The target was the acyl-CoA thioester hydrolase YbgC from Eubacteriales.

Target sequence: MKKATIELRVSFADLDGMRAVYHTNHIKWFDLVRTKLLREAGFEMQRWEASDTLLPLVVCHCEYKASTAFDDLLEITAAVEEVKGKVITITYEIINKETAKLIATGFTKQVTCDENSKPFVLEEKYPELYKNLTE

Starting minibinder sequence: GDEDEEVYVDYEFEENDKLVRAEIEFKSGGRTWTYTFRLPGDFLTEEGRELFFEFLEELIETDDEEDRDELIDEFIDELLELLN

A model of the two together, with the target as the first chain:
């Protein structure tokens, strides 16, 4: 199953008010590593941004385990959990790399669609992409 | 530990001709978790919207995480059947 990891430091732009990281930042961080995972698997990312046409995201789940602060070094991992027919499930984990503390977990489910927004079975239409996600 | 912890649910909807989006936040004890659902314009049919809102009502009332996961998978399967 395909995995990808990024590292980043919590920036001033991530802060909500005084010192707390606002919860929507975790979802943005999931999106960064999701994009890396999909690019490494061979998805053409420029089509991605144009319309959500090829891989519309239907659900994003995030559970907040611990807070983060400015300049924390985070490690964010995405892993393919399942590719079932027309649906890809990806899980996420955010860890403070300096303390080993679990910051957040989550998942996304996205549907494989063609240029006409018609859902299709990934393994049947793009067997190479399916293999890159599952092997 | 205290067993009197309540589950607090807060939610927000955004709906227009091109998008339906729901954000649901659960809080219980020290835990906070969220779901964000998006029903992009190509999935916006009258039946799809009705299915989506019925699903959201059921999800909000479901306390067990495994049951919520099953509801999500069932919703996606039903949505995809409508779009075939």
């Amino acid at each position: 199953m395909k995995k990808a990891t990024i590292e980043l430091r919590v920036s001033f732009a991530d802060l909500d008010g005084m010192r707390a990281v606002y919860h929507t930042n975790h979802i943005k961080w999931f999106d960064l590593v999701r994009t890396k995972l999909l690019r490494e698997a061979g998805f053409e990312m420029q089509r991605w941004e144009a319309s959500d046409t090829l891989l519309p995201l239907v659900v994003c789940h995030c559970e907040y385990k611990a807070s983060t602060a400015f300049d924390d070094l985070l490690e964010i991992t995405a892993a393919v959990e399942e590719v079932k027919g027309k649906v890809i499930t990806i899980t996420y984990e955010i860890i403070n790399k300096e303390t080993a503390k679990l910051i957040a977990t989550g998942f996304t489910k996205q549907v494989t669609c063609d240029e006409n927004s018609k859902p299709f079975v990934l393994e049947e239409k793009y067997p190479e992409l399916y293999k890159n996600l599952t092997e | 530990g205290d067993e009197d912890e309540e589950v607090y649910v807060d939610y927000e909807f955004e709906e227009n001709d091109k998008l339906v989006r729901a954000e649901i936040e659960f809080k219980s004890g020290g835990r906070t978790w969220t779901y964000t659902f998006r029903l992009p314009g190509d999935f916006l049919t009258e039946e799809g919207r009705e299915l989506f809102f019925e699903f959201l009502e059921e999800l909000i009332e479901t306390d067990d995480e495994e049951d919520r996961d099953e509801l999500i998978d069932e919703f996606i399967d039903e949505l995809l059947e409508l779009l075939n």

All structures and effects on binding described here were estimates from a predictive model, not measurements.

## Design 1: R31N+D73Q+I76W

Binder Arg31, on strand 3, formed a salt bridge with target Glu63. On helix 2, Asp73 paired with target Lys109, and Ile76 lay against target Val58 and Lys109.

The predicted binding outlook was negative, and the starting sequence remained the parent. Both salt bridges disappeared with the charges. Trp76 reached target Val58 and Val59, but binder Leu80 lost target Lys86 and Val111, suggesting that the bulky ring displaced the helix.

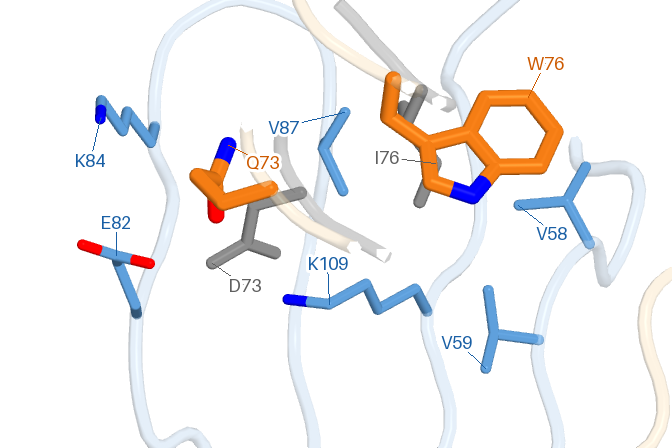
I76W and D73Q near target Val58, Val59 and Lys109, with old side chains gray, new ones orange and target residues blue. Each close-up shows one of several predicted models, with close polar atoms joined by dashes; the description keeps to bonds found in a majority of the models.

## Design 2: T32I+R38K+F43W

Binder Thr32 and Arg38 made backbone hydrogen bonds to target Tyr64 and Val58, respectively, and Arg38 also paired with target Asp52. Phe43, in a loop, touched target Pro56 and Cys113.

So changed, the binder was predicted to bind more strongly, and it became the parent sequence. The backbone bonds survived, though the salt bridge did not. Trp43 added target Val58 and Val111 and hydrogen-bonded to the backbone of target Ser117. An indole offers both a broad nonpolar face and a donor, so it plausibly contributed, although no change was tested alone.

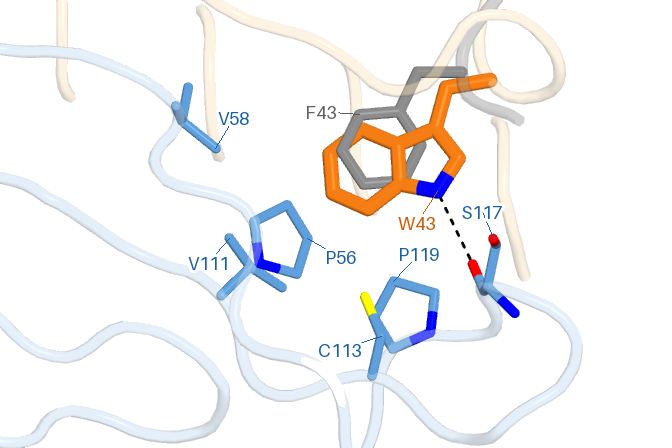
F43W among target Pro56, Val58, Val111, Cys113 and Ser117.

## Design 3: T34W+T36S+K38S

Binder Thr34, Thr36 and Lys38 paired through their backbones with target Cys62, Cys60 and Val58.

These changes seemed not to matter for predicted binding, and the parent stayed. All three pairings persisted, as main-chain bonds can when side chains change. Trp34 gained target His23 and Ile27, perhaps offset by lost helix contacts with target Val58 and Val111.

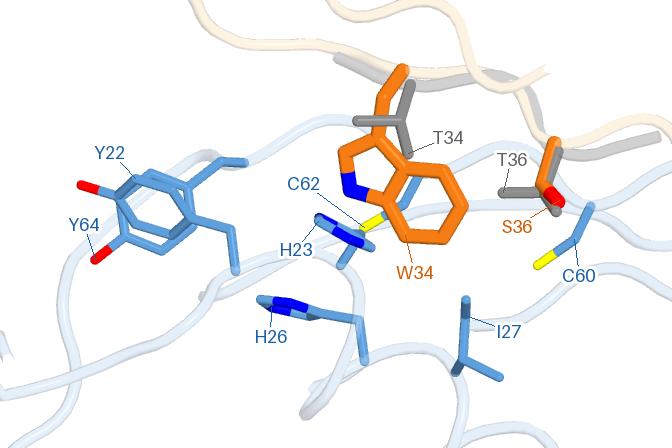
T34W and T36S near target His23, Ile27, Cys60 and Cys62.

## Design 4: Y35K+D69E+L83F

Binder Tyr35 rested on target His61, Asp69 grazed target Phe107, and Leu83 met target Pro119.

Binding was expected to be far poorer, and the parent was kept. The model could not place this binder reliably, leaving no contacts to interpret. Replacing an aromatic ring with a charge midway along the pairing strand was one possible cause.

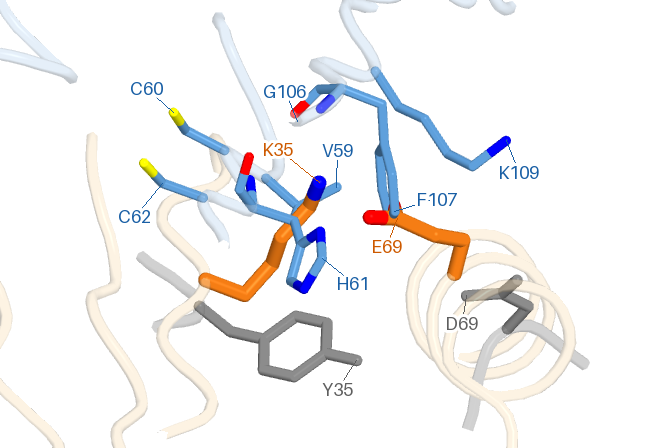
Y35K and D69E, laid onto the parent's pose, near target His61 and Phe107.

## Design 5: I32V+I72K+L80P

Binder Ile32 lay on target Tyr64, Ile72 on target Lys109, and Leu80 among target Lys86, Val111 and Pro119.

The computed outlook was strongly negative, so the parent stood. Val32 kept its contacts, but the binder shifted, with Lys72 meeting target Phe107 and Pro80 meeting target Val87. The salt bridge to target Lys109 broke. Proline probably distorted the helix, and Lys72 may have been repelled by that target lysine.

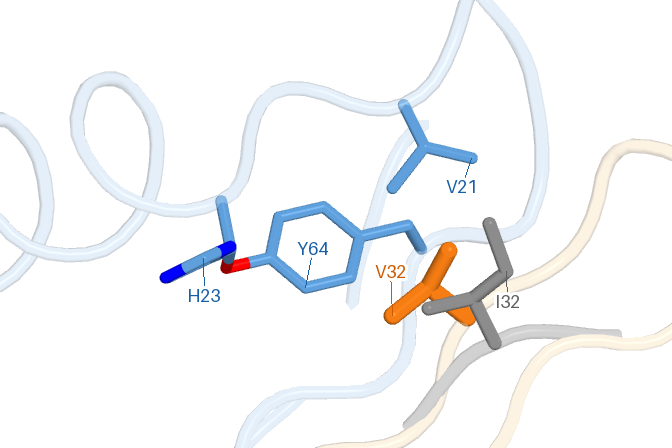
I32V near target Val21, His23 and Tyr64.

## Design 6: I32E+K38I+L39N+L80I

Binder Ile32 touched target Tyr64, Lys38 and Leu39 met target Val58, and Leu80 touched target Lys86, Val111 and Pro119.

This design was predicted to bind about as strongly, and the parent remained. Glu32 added a hydrogen bond to target His23, and Ile80 preserved leucine's contacts. Ile38 traded its backbone bond for contact with target Leu57, while Asn39 disengaged. Gains and losses apparently balanced.

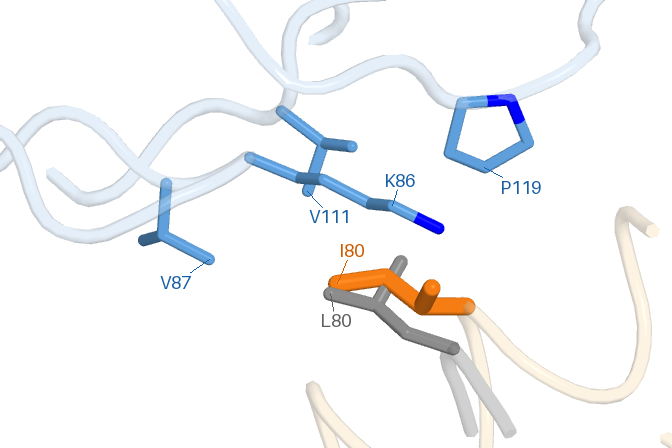
L80I near target Lys86, Val111 and Pro119.

## Design 7: R31Q+K38E+W43L+D69S

Binder Arg31 paired with target Glu63, Lys38 bonded to target Val58, Trp43 covered the patch around target Pro56, and Asp69 brushed target Phe107.

The changes seemed to hurt predicted binding and were dropped. Glu38 held its backbone bond, but Gln31 lost the salt bridge, and neither Leu43 nor Ser69 made lasting contact. Leucine was probably too small to replace the indole.

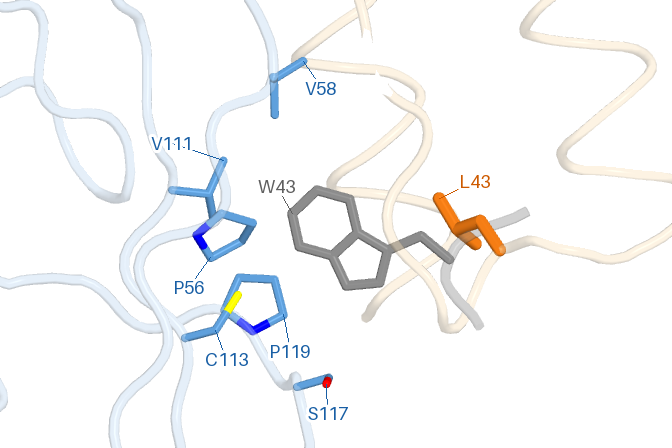
W43L near target Pro56, Val58, Val111 and Cys113.

## Design 8: R31K+F37A+L83I+N84I

Binder Arg31 paired with target Glu63, Phe37 touched target Val59, Leu83 touched target Pro119, and Asn84 hydrogen-bonded to target Lys86.

Modelled binding was much poorer, leaving the parent in place. Ile83 kept its contact and Ile84 bonded through its backbone to target Lys118, but Lys31 formed no salt bridge. Ala37 scarcely reached the target, and binder Lys38 switched its backbone partner from target Val58 to Leu57. Removing the ring may have unsettled the strand pairing.

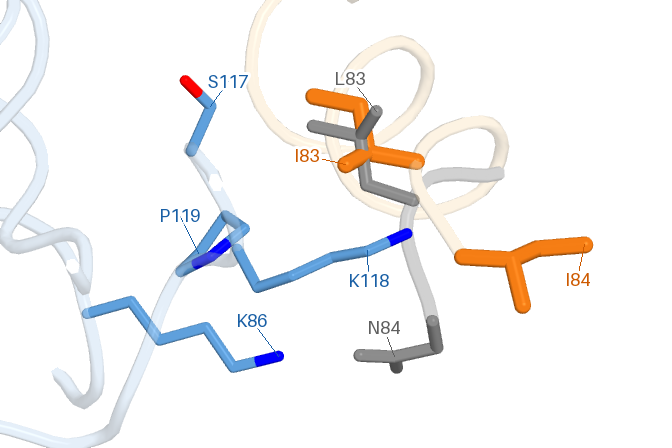
L83I and N84I near target Lys86, Lys118 and Pro119.

## Design 9: W33R+T34V+T36I

Binder Trp33 lay against target Glu63, while Thr34 and Thr36 made backbone bonds to target Cys62 and Cys60.

The predicted outlook was neutral, and the parent was retained. Arg33 touched target His61 and Glu63 without forming a salt bridge, Val34 reached target His23, and Ile36 kept its backbone bond. Binder Arg31 came close to target Lys65, a repulsion that may have cancelled any gain.

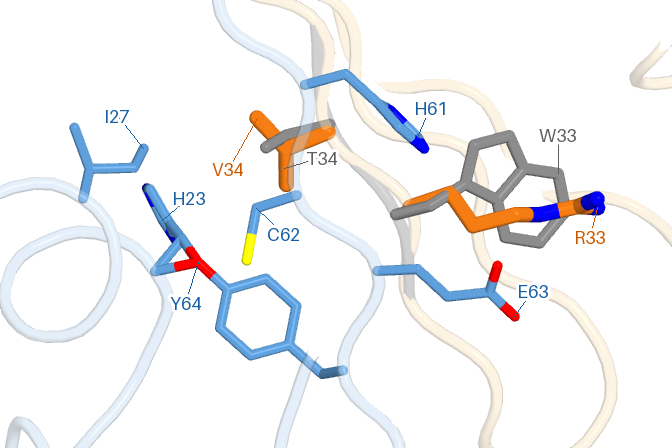
T34V and W33R near target His23, His61, Cys62 and Glu63.

## Design 10: S28Q+T34V+T36I+L44V

Binder Ser28 and Leu44 had no stable target contacts. Thr34 and Thr36 again began with backbone bonds to target Cys62 and Cys60.

This binder was predicted to bind more strongly and became the parent sequence. Val34 packed against target His23, Cys62 and Tyr64, and Ile36 against target Ile27, while Gln28 and Val44 stayed out of contact. Nonpolar, beta-branched residues suit a strand and probably covered this surface better than threonine. The same pair had brought no gain in design 9, however, so the accompanying changes apparently mattered.

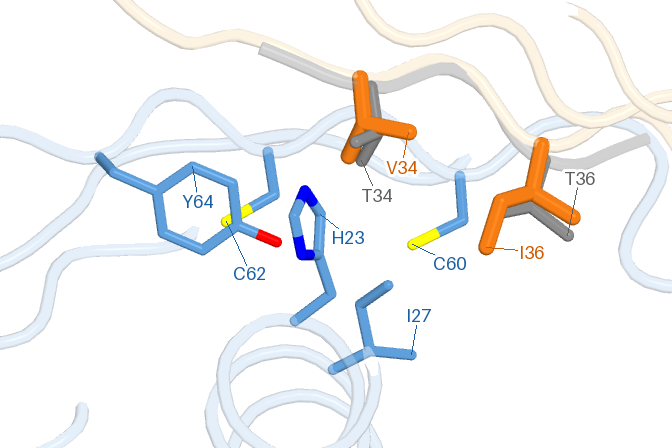
T34V and T36I near target His23, Ile27, Cys62 and Tyr64.

## Design 11: K38V+D42Q+W43Q

Binder Lys38 bonded to target Val58, and Asp42 grazed target Ser117. Trp43 spanned target Pro56, Val58, Val111, Cys113 and Pro119.

The set seemed to hurt predicted binding severely and was discarded. Val38 kept the backbone bond and Gln42 touched target Ser117, but Gln43 held none of tryptophan's contacts. As with leucine earlier, the patch apparently needed a large ring.

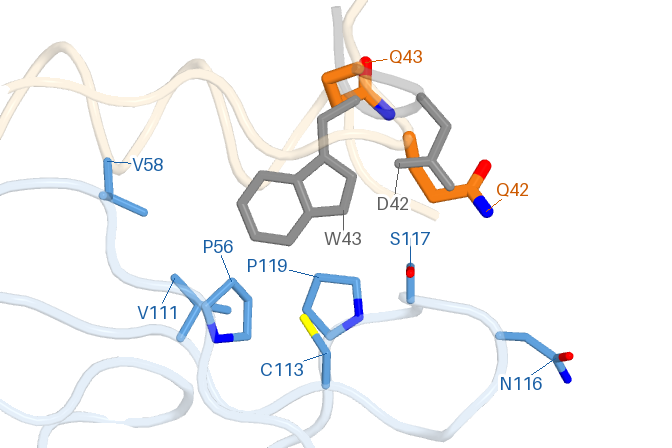
W43Q and D42Q near target Pro56, Val111, Cys113 and Ser117.

## Design 12: L19E+K38R+D42A+T45S

Binder Leu19 and Thr45 made no steady target contact, Lys38 bonded to target Val58, and Asp42 skimmed target Ser117.

Binding was expected to be comparable, and the parent stayed. The new residues behaved like the old, and Arg38 did not recover its salt bridge with target Asp52. These side chains probably contributed little.

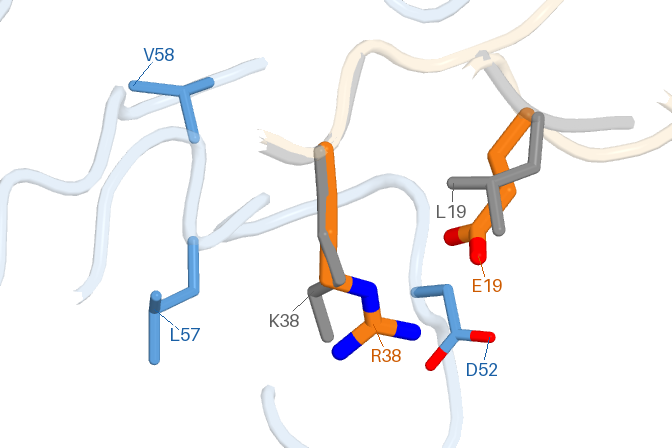
K38R and L19E, with target Asp52, Leu57 and Val58.

## Design 13: E25N+K27E+Y35S+I72W

On binder strand 2, Glu25 grazed target His23 and Lys27 had no lasting contact. Tyr35 lay on target His61, and Ile72 on target Lys109.

The computed outlook was strongly negative, and the parent stood. Ser35 hydrogen-bonded to target His61, Trp72 met target Val59 and Phe107, and new salt bridges appeared elsewhere. Yet binder Pro40 and Trp43 both lost target Pro56, suggesting that the new contacts came at the expense of the established fit.

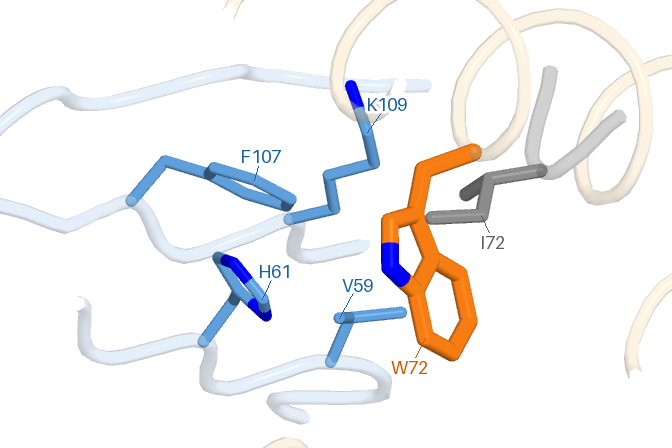
I72W near target Val59, His61, Phe107 and Lys109.

## Design 14: K27D+F37Y+N84D

Binder Lys27 had no regular partner, Phe37 touched target Val59, and Asn84 bonded to target Lys86.

The design was predicted to bind far less strongly and was set aside. Tyr37 left target Val59, Asp84 made no salt bridge, and Asp27 remained out of contact. The added hydroxyl may have fitted poorly in the nonpolar space that phenylalanine occupied.

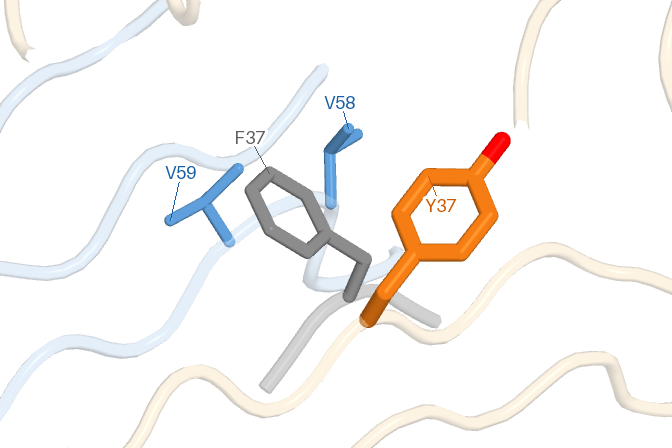
F37Y beside target Val58 and Val59.

## Design 15: G1N+F26K+Q28K+K38R

Of these binder residues, only Lys38 steadily engaged the target, at Val58.

The changes seemed to harm predicted binding greatly, so the parent remained. Binder Val34 lost target Cys62, but the contacts explained little. Since K38R had been tolerated in design 12, damage to the binder's own fold, perhaps from F26K, was a possibility.

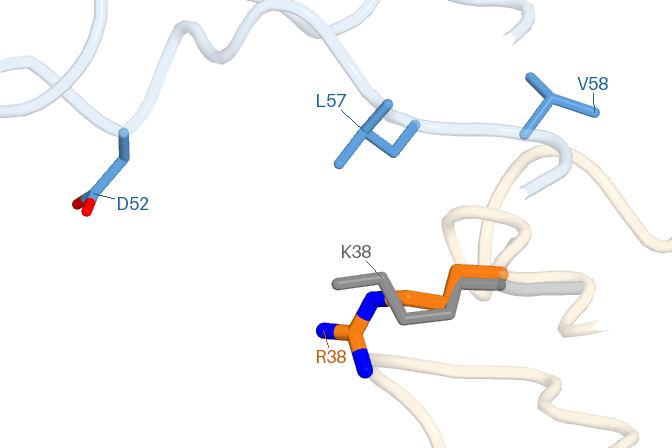
K38R near target Asp52, Leu57 and Val58.

## Design 16: K27F+Y35F+K38R+L80I

Binder Lys27 had no steady target contact, Tyr35 touched target His61, Lys38 bonded to target Val58, and Leu80 met target Lys86, Val111 and Pro119.

Modelled binding was far poorer, and the parent was kept. All four positions behaved as before, and binder Trp43's loss of target Pro119 hardly explained the drop. K38R and L80I had each appeared in neutral designs, which cast suspicion on K27F or Y35F.

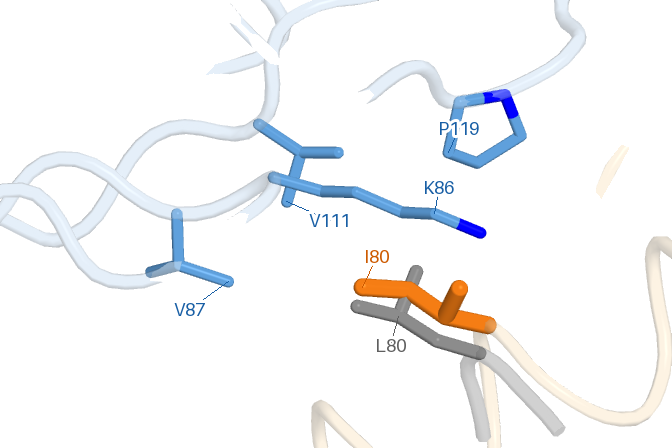
L80I beside target Lys86, Val87, Val111 and Pro119.

## Design 17: K27S+I36N+D73E+L80E

Binder Lys27 was again unengaged, Ile36 touched target Ile27, Asp73 paired with target Lys109, and Leu80 lay against target Lys86, Val111 and Pro119.

The predicted outlook was negative, leaving the parent unchanged. Glu73 preserved the salt bridge, but Asn36 lost target Ile27. Glu80 bonded to the backbone of target Lys86 while giving up Val111 and Pro119. Polar groups seemed poor replacements at these two nonpolar sites.

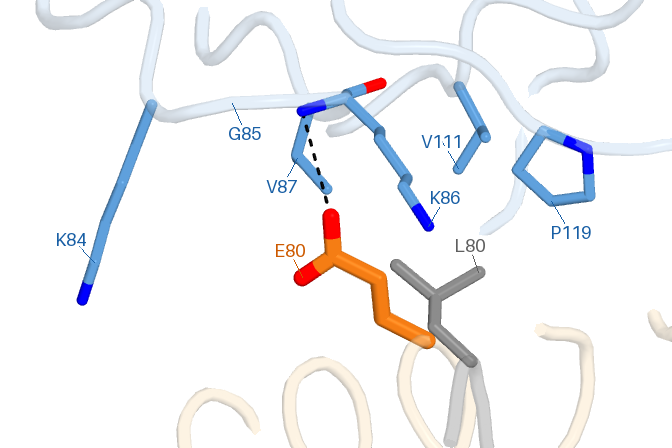
L80E near target Lys86, Val111 and Pro119.

## Design 18: R31N+I36W+I72V

Binder Arg31 paired with target Glu63, Ile36 touched target Ile27, and Ile72 touched target Lys109.

This binder was predicted to bind less strongly and was not carried forward. Trp36 added target His23 and Cys60, and Val72 added target Val59. Asn31 lost the salt bridge, however, and binder Val34 lost target Cys62, perhaps crowded by the neighboring indole.

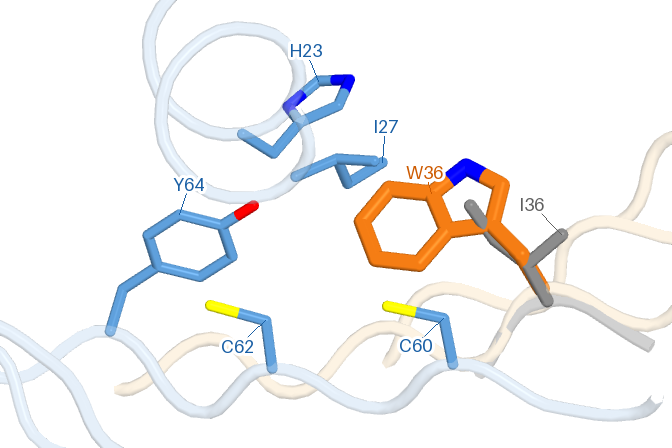
I36W near target His23, Ile27, Cys60 and Cys62.

## Design 19: I32V+W33V+I76E

Binder Ile32 lay on target Tyr64, Trp33 on target His61 and Glu63, and Ile76 on target Val58 and Lys109.

The changes seemed to hurt predicted binding badly, and the parent stayed. Both valines kept their predecessors' partners. Glu76 gained a salt bridge with target Lys109 but left target Val58, and a charge at this nonpolar site probably cost more than the bridge returned.

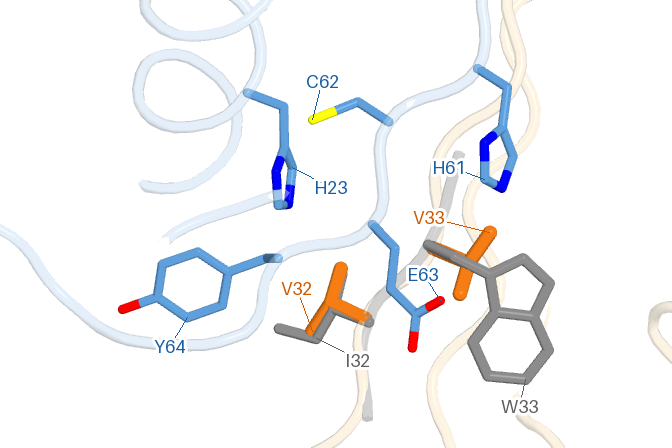
I32V and W33V near target His61, Glu63 and Tyr64.

## What the target favored

The best design overall was design 10, which carried S28Q+T32I+T34V+T36I+R38K+F43W+L44V and was predicted to bind better than the start.

Final sequence: GDEDEEVYVDYEFEENDKLVRAEIEFKQGGRIWVYIFKLPGDWVTEEGRELFFEFLEELIETDDEEDRDELIDEFIDELLELLN

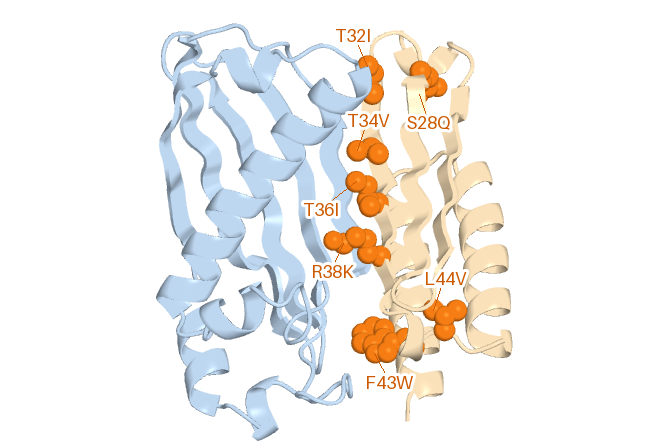
The final complex, with the target pale blue, the binder pale orange and side chains that differ from the start as orange spheres.

The predictions favored a binder strand whose residues 32, 34, 36 and 38 paired by backbone bonds with target Tyr64, Cys62, Cys60 and Val58. Positions 32 and 38 tolerated varied side chains, while Val34 and Ile36 added nonpolar cover toward target His23 and Ile27. Every design that replaced binder Arg31, Tyr35 or Phe37 fared worse, though always alongside other changes.

Beyond the strand, the predictions favored tryptophan at binder position 43, over target Pro56, Val58, Val111 and Cys113. On the helix they favored medium-sized aliphatic residues at 72, 76 and 80, and an acid at 73 facing target Lys109. They disfavored smaller residues at 43, proline in the helix, and charges or bulky rings at those aliphatic sites, even where new contacts appeared. Changes to binder Phe26 and Lys27 also accompanied poorer predicted binding, so lying outside the interface did not make a residue safe to replace.